# Side-chain changes in a minibinder against a HEPN domain-containing protein

The target is a HEPN domain-containing protein from Pseudomonadota.

Target sequence: MTPLRHELMLQEADTRLQAADKLRQAGDESDSAYLLRLLAFELLLKAALEKATGKSGTHHRYHDLFAQLPSTVQERLLSVASERIGPSALTSDPSGVLKDLGSNFIALRYPYEKYGHMTRSEYEQAGAAWVESGAEVASADYRYHPEELFGLTFALQQHLDAAHAPLGR

Starting binder sequence: MKFNLSPKEAQVLVQAMSSYGETEETKKAKKLLKKLNKADIEDAEDLAYLISKLLGEVNPLLAENFQQNFERIFARR

Backbone model:
Amino acid sequence: MTPLRHELMLQEADTRLQAADKLRQAGDESDSAYLLRLLAFELLLKAALEKATGKSGTHHRYHDLFAQLPSTVQERLLSVASERIGPSALTSDPSGVLKDLGSNFIALRYPYEKYGHMTRSEYEQAGAAWVESGAEVASADYRYHPEELFGLTFALQQHLDAAHAPLGR
Amino acid sequence: MKFNLSPKEAQVLVQAMSSYGETEETKKAKKLLKKLNKADIEDAEDLAYLISKLLGEVNPLLAENFQQNFERIFARR
């Protein structure tokens, strides 16, 4: 990995995070900002992996990419993330969080696959139905893990000594 | 009128609090959210305020996030 390649990876991740912040500040209600944050996280994870091993991988299985980091780096990233966000699923099931984040990168491109068979009325009330059932994360249509994504992104930026911290959630 | 929620709107309101697990505060917040789900528009703002105060005991940023998301979703009603 060249110094320029590494710098460009960090710059691209920062660009994605800034774009996500602008969308949130503009009141965007779609998954667009979240997908940009996922892409920034992926770029930072791959930069950390290239720094540690010389290879970054070419896929979106974040659990697998994270598992290739040296164990001391994995422990530090999880510790910094958990300290930043407090108690979360990252403490009890970090593997499950990473698997869900990787799945979201693909699945959130095609939300009509999940909802397109519904009537408008069914769609507009599906959220209310989930709330009535207790709003369990395990039964959510997508497990976003917004706090965990923020915390892991923050930890990666600190580990890579990146110029910007994540601004939005 | 009832407060309709798409699945994405419901997830925006709920999933950040779920990251903090099942505390007394998050359990109460989910119960109040069920009441919000059935409330008239005038009562919905009062319930959202109560939820935000309750979440503030867990994390002030969580309370702020919930209130901002509620106001954004409500403004479209």
């Amino acid at each position: 990995m060249t110094p320029l390649r590494h710098e460009l990876m960090l710059q691209e991740a920062d660009t994605r995070l800034q774009a996500a912040d602008k969308l949130r500040q503009a009141g965007d209600e779609s998954d667009s900002a979240y997908l940009l944050r996922l892409l920034a996280f992926e770029l930072l994870l791959k930069a950390a992996l290239e720094k540690a091993t010389g290879k970054s991988g070419t896929h979106h299985r974040y659990h697998d990419l994270f598992a290739q980091l040296p164990s001391t780096v994995q422990e530090r990233l999880l510790s910094v993330a958990s300290e930043r966000i407090g108690p979360s699923a990252l403490t009890s099931d970090p593997s499950g969080v990473l698997k869900d984040l990787g799945s979201n990168f693909i699945a959130l491109r095609y939300p009509y696959e999940k909802y397109g068979h519904m009537t408008r009325s069914e769609y507009e009330q599906a959220g209310a139905a989930w709330v009535e059932s207790g709003a369990e994360v395990a039964s959510a249509d997508y497990r976003y893990h917004p706090e965990e994504l923020f915390g892991l992104t923050f930890a990666l930026q600190q580990h890579l000594d990146a110029a910007h911290a994540p601004l939005g959630r | 009128m009832k407060f309709n929620l798409s699945p994405k709107e419901a997830q925006v309101l709920v999933q950040a609090m779920s990251s903090y697990g099942e505390t007394e505060e998050t359990k109460k917040a989910k119960k109040l959210l069920k009441k919000l789900n059935k409330a008239d528009i005038e009562d919905a703002e009062d319930l959202a305020y109560l939820i935000s105060k309750l979440l503030g005991e867990v994390n002030p940023l969580l309370a702020e996030n919930f209130q901002q998301n509620f106001e954004r979703i409500f403004a479209r009603r």

Every structure here is a computed model, and every binding outcome is predicted from such models rather than measured.

## S6T

Binder S6, in the loop just before helix 1, rests against target Y123. Changing it to threonine is predicted to improve binding, and the variant becomes the parent for further changes.

T6 touches target E124 as well as Y123. Elsewhere, binder R72 gains a salt bridge to target E29 and binder K34 a hydrogen bond to the backbone of target E132, while binder S19, Y20 and R76 lose contacts. Threonine may help by adding a methyl group while keeping a hydroxyl suited to capping a helix.

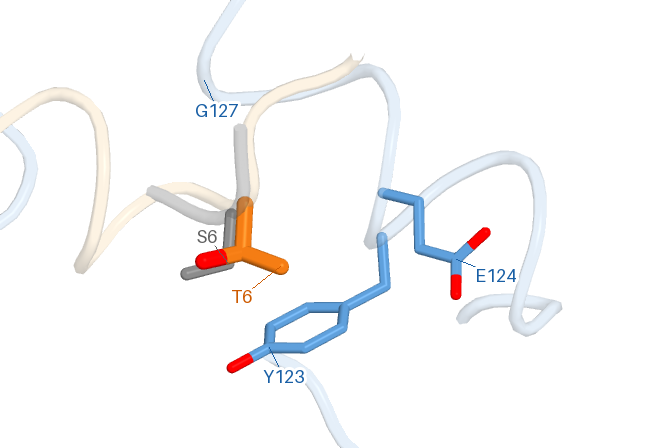
S6T, with the old side chain in gray, the new one in orange, and target Y123, E124 and G127 in blue. Dashes in these pictures mark polar contacts in a single prediction; the discussion ignores those that don't recur across predictions.

## T6I and V14T

Binder T6, against target Y123 and E124, becomes isoleucine, while binder V14, against target W130 and A135, becomes threonine. By the model, this variant is less likely to bind, so the parent stays.

No reliable pose emerges. Losing the hydroxyl at position 6 could be costly, as could adding one to the nonpolar contact at position 14.

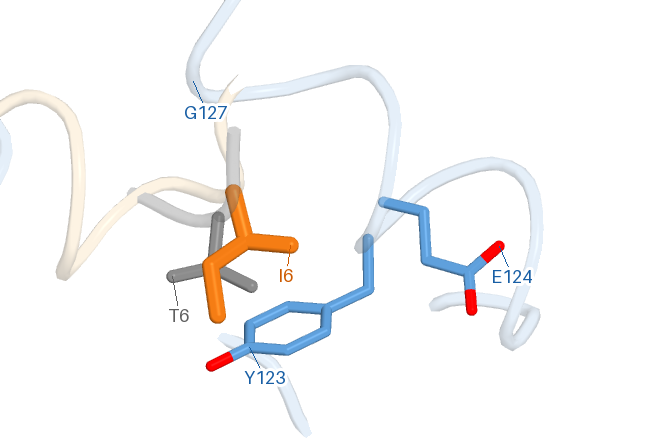
T6I beside target Y123, E124 and G127.

## L5V and K30W

Binder L5 forms backbone-to-backbone hydrogen bonds with target E124, G127 and A128 and lies against G127, whereas binder K30 only grazes target G134 and A135. With valine and tryptophan in their respective places, the modelled interaction gets weaker, and neither change is kept.

The binder's placement is now uncertain. Valine's branching may disturb the backbone pairing, or tryptophan may crowd the edge of the interface.

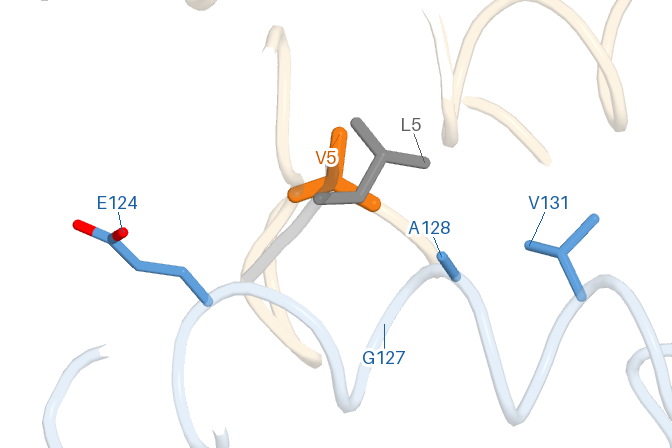
L5V with target E124, G127, A128 and V131.

## Q11R

Arginine replaces binder Q11, a helix 1 residue that touches target W130 and Y144 and hydrogen-bonds to the backbone of target Y142. The change is predicted to impair binding and is dropped.

R11 still touches Y144 and forms a salt bridge with target D31, but binder K8 loses its own bridge to D31. The W130 contact and Y142 hydrogen bond also disappear. The likely problem is that the new ion pair merely replaces an old one, at the price of glutamine's fit.

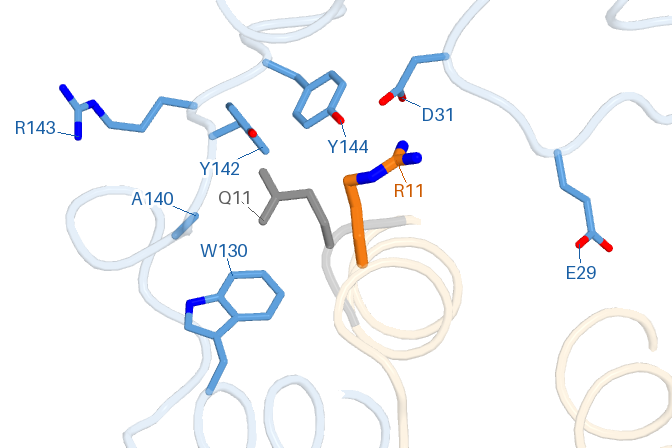
Q11R among target residues including D31, W130, Y142 and Y144.

## Q11V and L33F

Binder Q11, which meets target W130, Y142 and Y144, becomes valine. In helix 2, binder L33, which leans on target V131, becomes phenylalanine. The model rates the variant less likely to bind, and the parent stands.

There is no dependable pose to inspect. Valine's side chain cannot make glutamine's hydrogen bond, and phenylalanine may be too large beside V131, so either could be responsible.

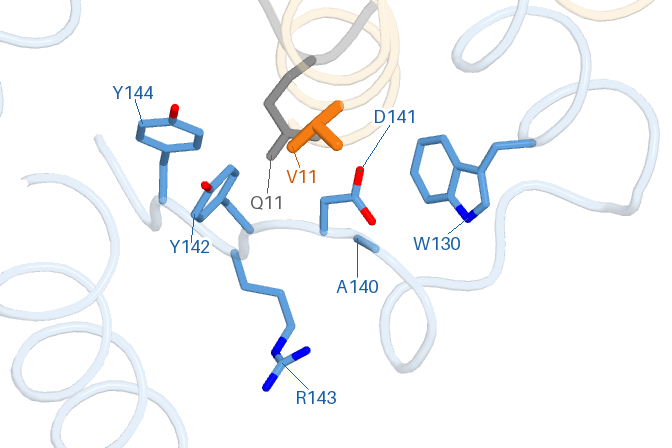
Q11V near target W130 and the stretch from A140 to Y144.

## K8E and Y20S

Binder K8 in helix 1 forms a salt bridge with target D31 and a hydrogen bond with target Y144; binder Y20, in a loop, touches target E147. They become glutamate and serine. The modelled interaction gets much weaker, and both changes are discarded.

The model cannot place this variant with confidence. Repulsion between E8 and target D31 is a plausible cause, although the loss of the tyrosine ring may contribute.

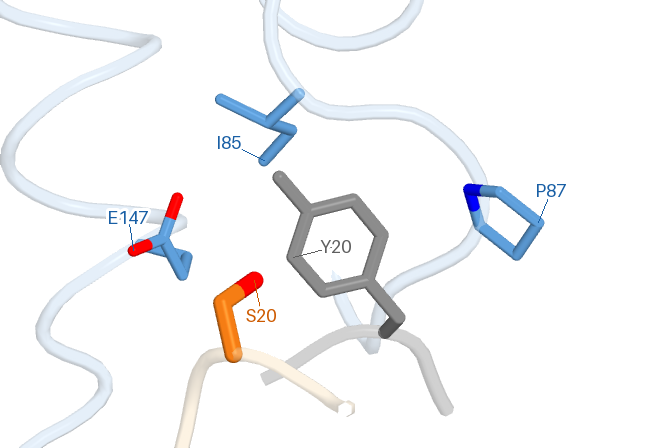
Y20S with target I85, P87 and E147, the variant laid onto the parent's pose.

## N37S

In helix 2, binder N37 touches target A128 and V131 and hydrogen-bonds to the A128 backbone. Serine here makes binding more likely, by the model, and joins T6 in the parent.

S37 still touches both residues, but without the hydrogen bond. Binder K38 now lies against target E132, while binder K34 loses its bond to that residue's backbone. A smaller side chain may let the two helices settle together more comfortably, outweighing the lost bonds.

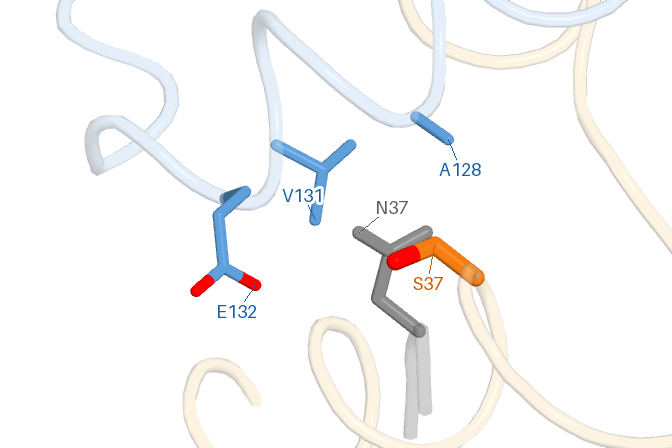
N37S facing target A128, V131 and E132.

## T6S and Q11E

Binder T6, against target Y123 and E124, returns to serine, and binder Q11, the partner of target W130, Y142 and Y144, becomes glutamate. Together the changes are predicted to impair binding, so the parent is retained.

S6 touches only Y123 and E11 only Y144. Binder N4 picks up target E124, and binder Q15 no longer rests on Y144. The reversion undoes an earlier gain, and glutamate probably adds to the cost because it cannot donate a hydrogen bond as glutamine's amide does.

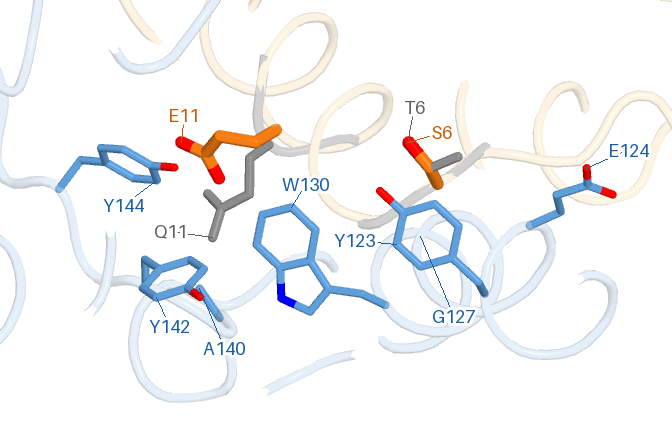
Q11E and T6S with target residues including Y123, E124, W130, Y142 and Y144.

## P7F and Q11H

Binder P7 opens helix 1, nestled against target Y115, Y123 and A126. It becomes phenylalanine, while histidine replaces binder Q11 beside target W130, Y142 and Y144. By the model, binding is far less likely, and the variant is set aside.

No trustworthy pose results. The space around proline may be too tight for an aromatic ring, and histidine may lack glutamine's reach.

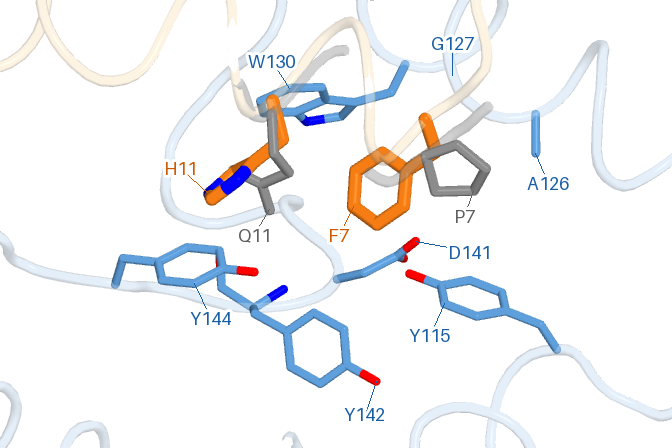
P7F and Q11H laid onto the parent's pose, with target residues including Y115, A126, W130 and Y144.

## L5E

Glutamate replaces binder L5, which lies on target G127 and A128 and pairs its backbone with theirs and that of target E124. This single change is predicted to impair binding severely, so leucine stays.

The model finds no convincing arrangement for the complex. Although these hydrogen bonds belong to the backbone, the side chain evidently matters. Leucine probably shields or positions the loop, whereas a carboxylate is costly to bury and may be repelled by E124.

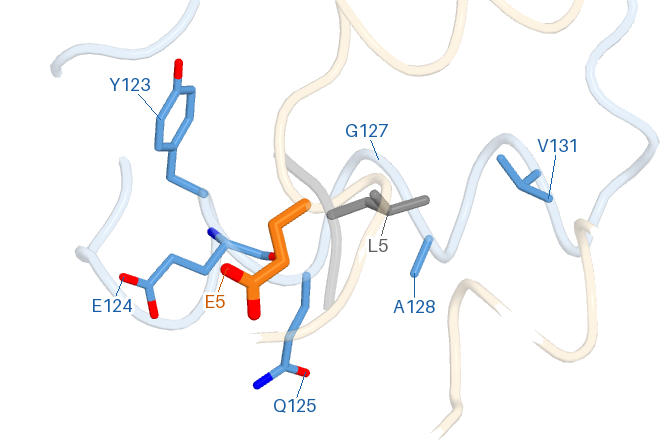
L5E laid onto the parent's pose, beside target residues including E124, G127, A128 and V131.

## P7Y and K34Y

Tyrosine replaces both binder P7, against target Y115, Y123 and A126, and binder K34 in helix 2, against target V131 and E132. A much weaker modelled interaction follows, and the parent is unchanged.

The pose is again uncertain. This second aromatic at position 7 also suggests crowding, but the loss of lysine's positive charge near E132 could matter too.

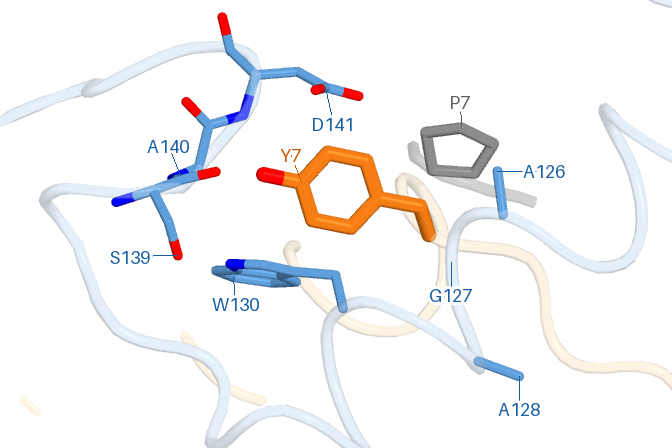
P7Y laid onto the parent's pose, with target residues including A126, W130, A140 and D141.

## Y20V

Binder Y20, which in the current parent touches target P87, becomes valine. Predicted binding stays about the same, and the parent keeps its tyrosine.

V20 makes no persistent contact with the target, and binder Q15 stops resting on target Y144. The ring at position 20 therefore seems to contribute little.

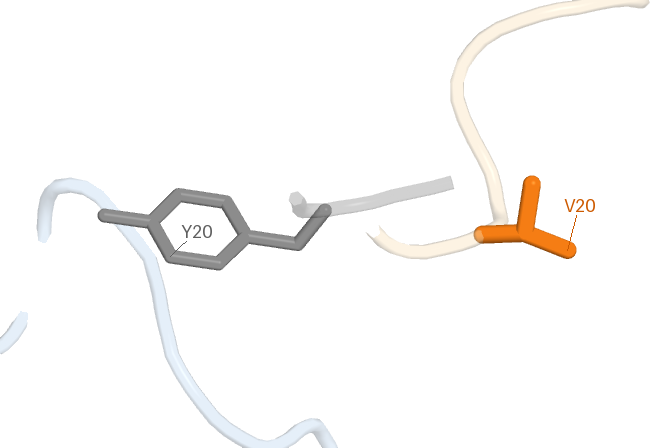
Y20V, with the parent laid onto the variant's pose and no target residue near enough to draw.

## G21E and N59S

Binder G21 and N59, loop residues with no lasting target contact, become glutamate and serine. The modelled interaction gets stronger, and both changes pass into the parent.

Neither new residue engages the target consistently, so the contacts do not explain the gain. An effect on the binder's own loops is possible.

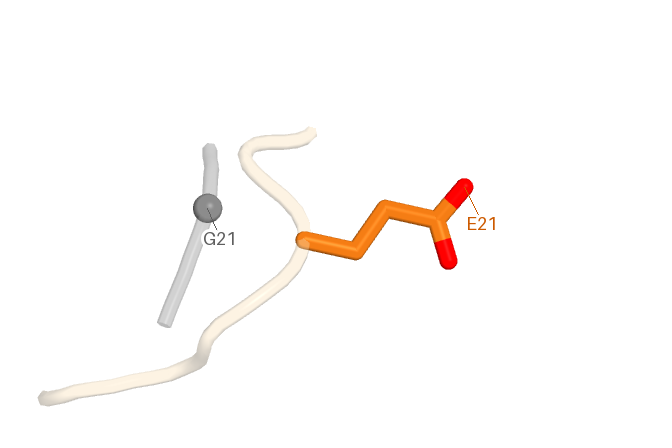
G21E, with no target residue close enough to be shown.

## N4T and N69S

Binder N4, a loop residue touching target E124, becomes threonine. Binder N69 in helix 4, which has no regular partner on the target, becomes serine. The pair is predicted to improve binding and is carried forward.

T4 stays against E124, and S69 hydrogen-bonds to target E29. Binder V12 also reaches E29, while binder K34 loses touch with target V131. Fuller engagement of E29 may explain the gain, though neither change is tested alone.

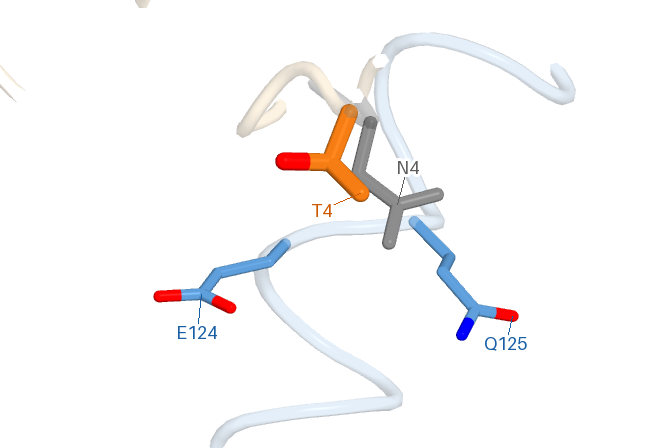
N4T next to target E124 and Q125.

## T6L and K8T

Leucine replaces binder T6 against target Y123 and E124. Threonine replaces binder K8, which touches target S30 and D31 and forms a salt bridge with the latter. The variant is less likely to bind, by the model, and is not adopted.

L6 keeps both neighbors, but T8 reaches only S30, and binder T4 loses target E124. The missing salt bridge is a likely cost, and leucine's inability to cap the helix may be another.

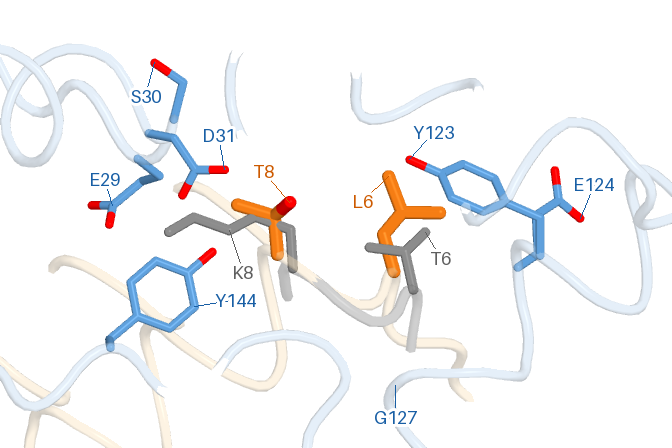
K8T and T6L with target residues including S30, D31, Y123 and E124.

## The resulting design

The best design carries N4T, S6T, G21E, N37S, N59S and N69S. By the model, it is far more likely to bind than the starting binder, and its interface is predicted with confidence.

Final binder sequence: MKFTLTPKEAQVLVQAMSSYEETEETKKAKKLLKKLSKADIEDAEDLAYLISKLLGEVSPLLAENFQQSFERIFARR

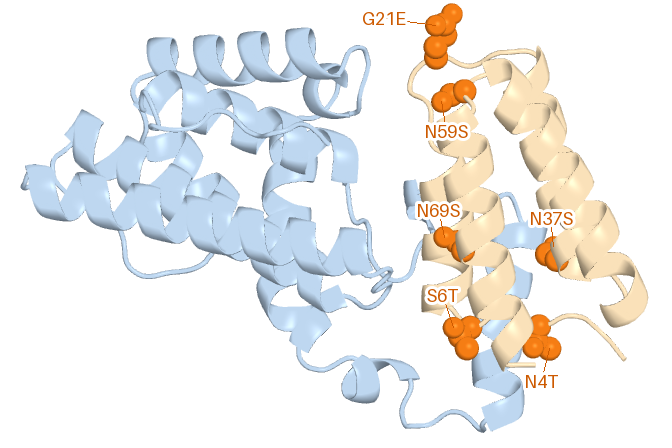
The whole final complex, with the target in pale blue, the binder in pale orange and the side chains that differ from the start as orange spheres.

## What this target wants from a binder

The predictions favor a close fit along the target helix running from Y123 to E132. Binder L5 supplies backbone hydrogen bonds and a nonpolar side chain, T6 a small hydroxyl-bearing group against target Y123 and E124, and P7 a compact ring. Binder A10, V14 and L33 offer nonpolar surface to target W130 and V131. At binder position 37, serine is preferred to the larger asparagine.

Around this core, the predictions favor well-placed polar groups. Binder Q11 provides a neutral amide that touches target W130 and Y144 and bonds to the Y142 backbone. Binder K8 pairs with target D31, binder K34 and K38 lie against target E132, and binder S69 and R72 engage target E29. Binder position 20 tolerates valine, and E21 with S59 is favored as a pair without steady target contact.

The clearest things to avoid are glutamate at binder position 5 and arginine at 11, each predicted to impair binding on its own. Aromatics at 7, loss of the positive charge at 8, large aliphatic residues at 6 and the other replacements tried at 11 also fare poorly, although that evidence comes only from paired changes.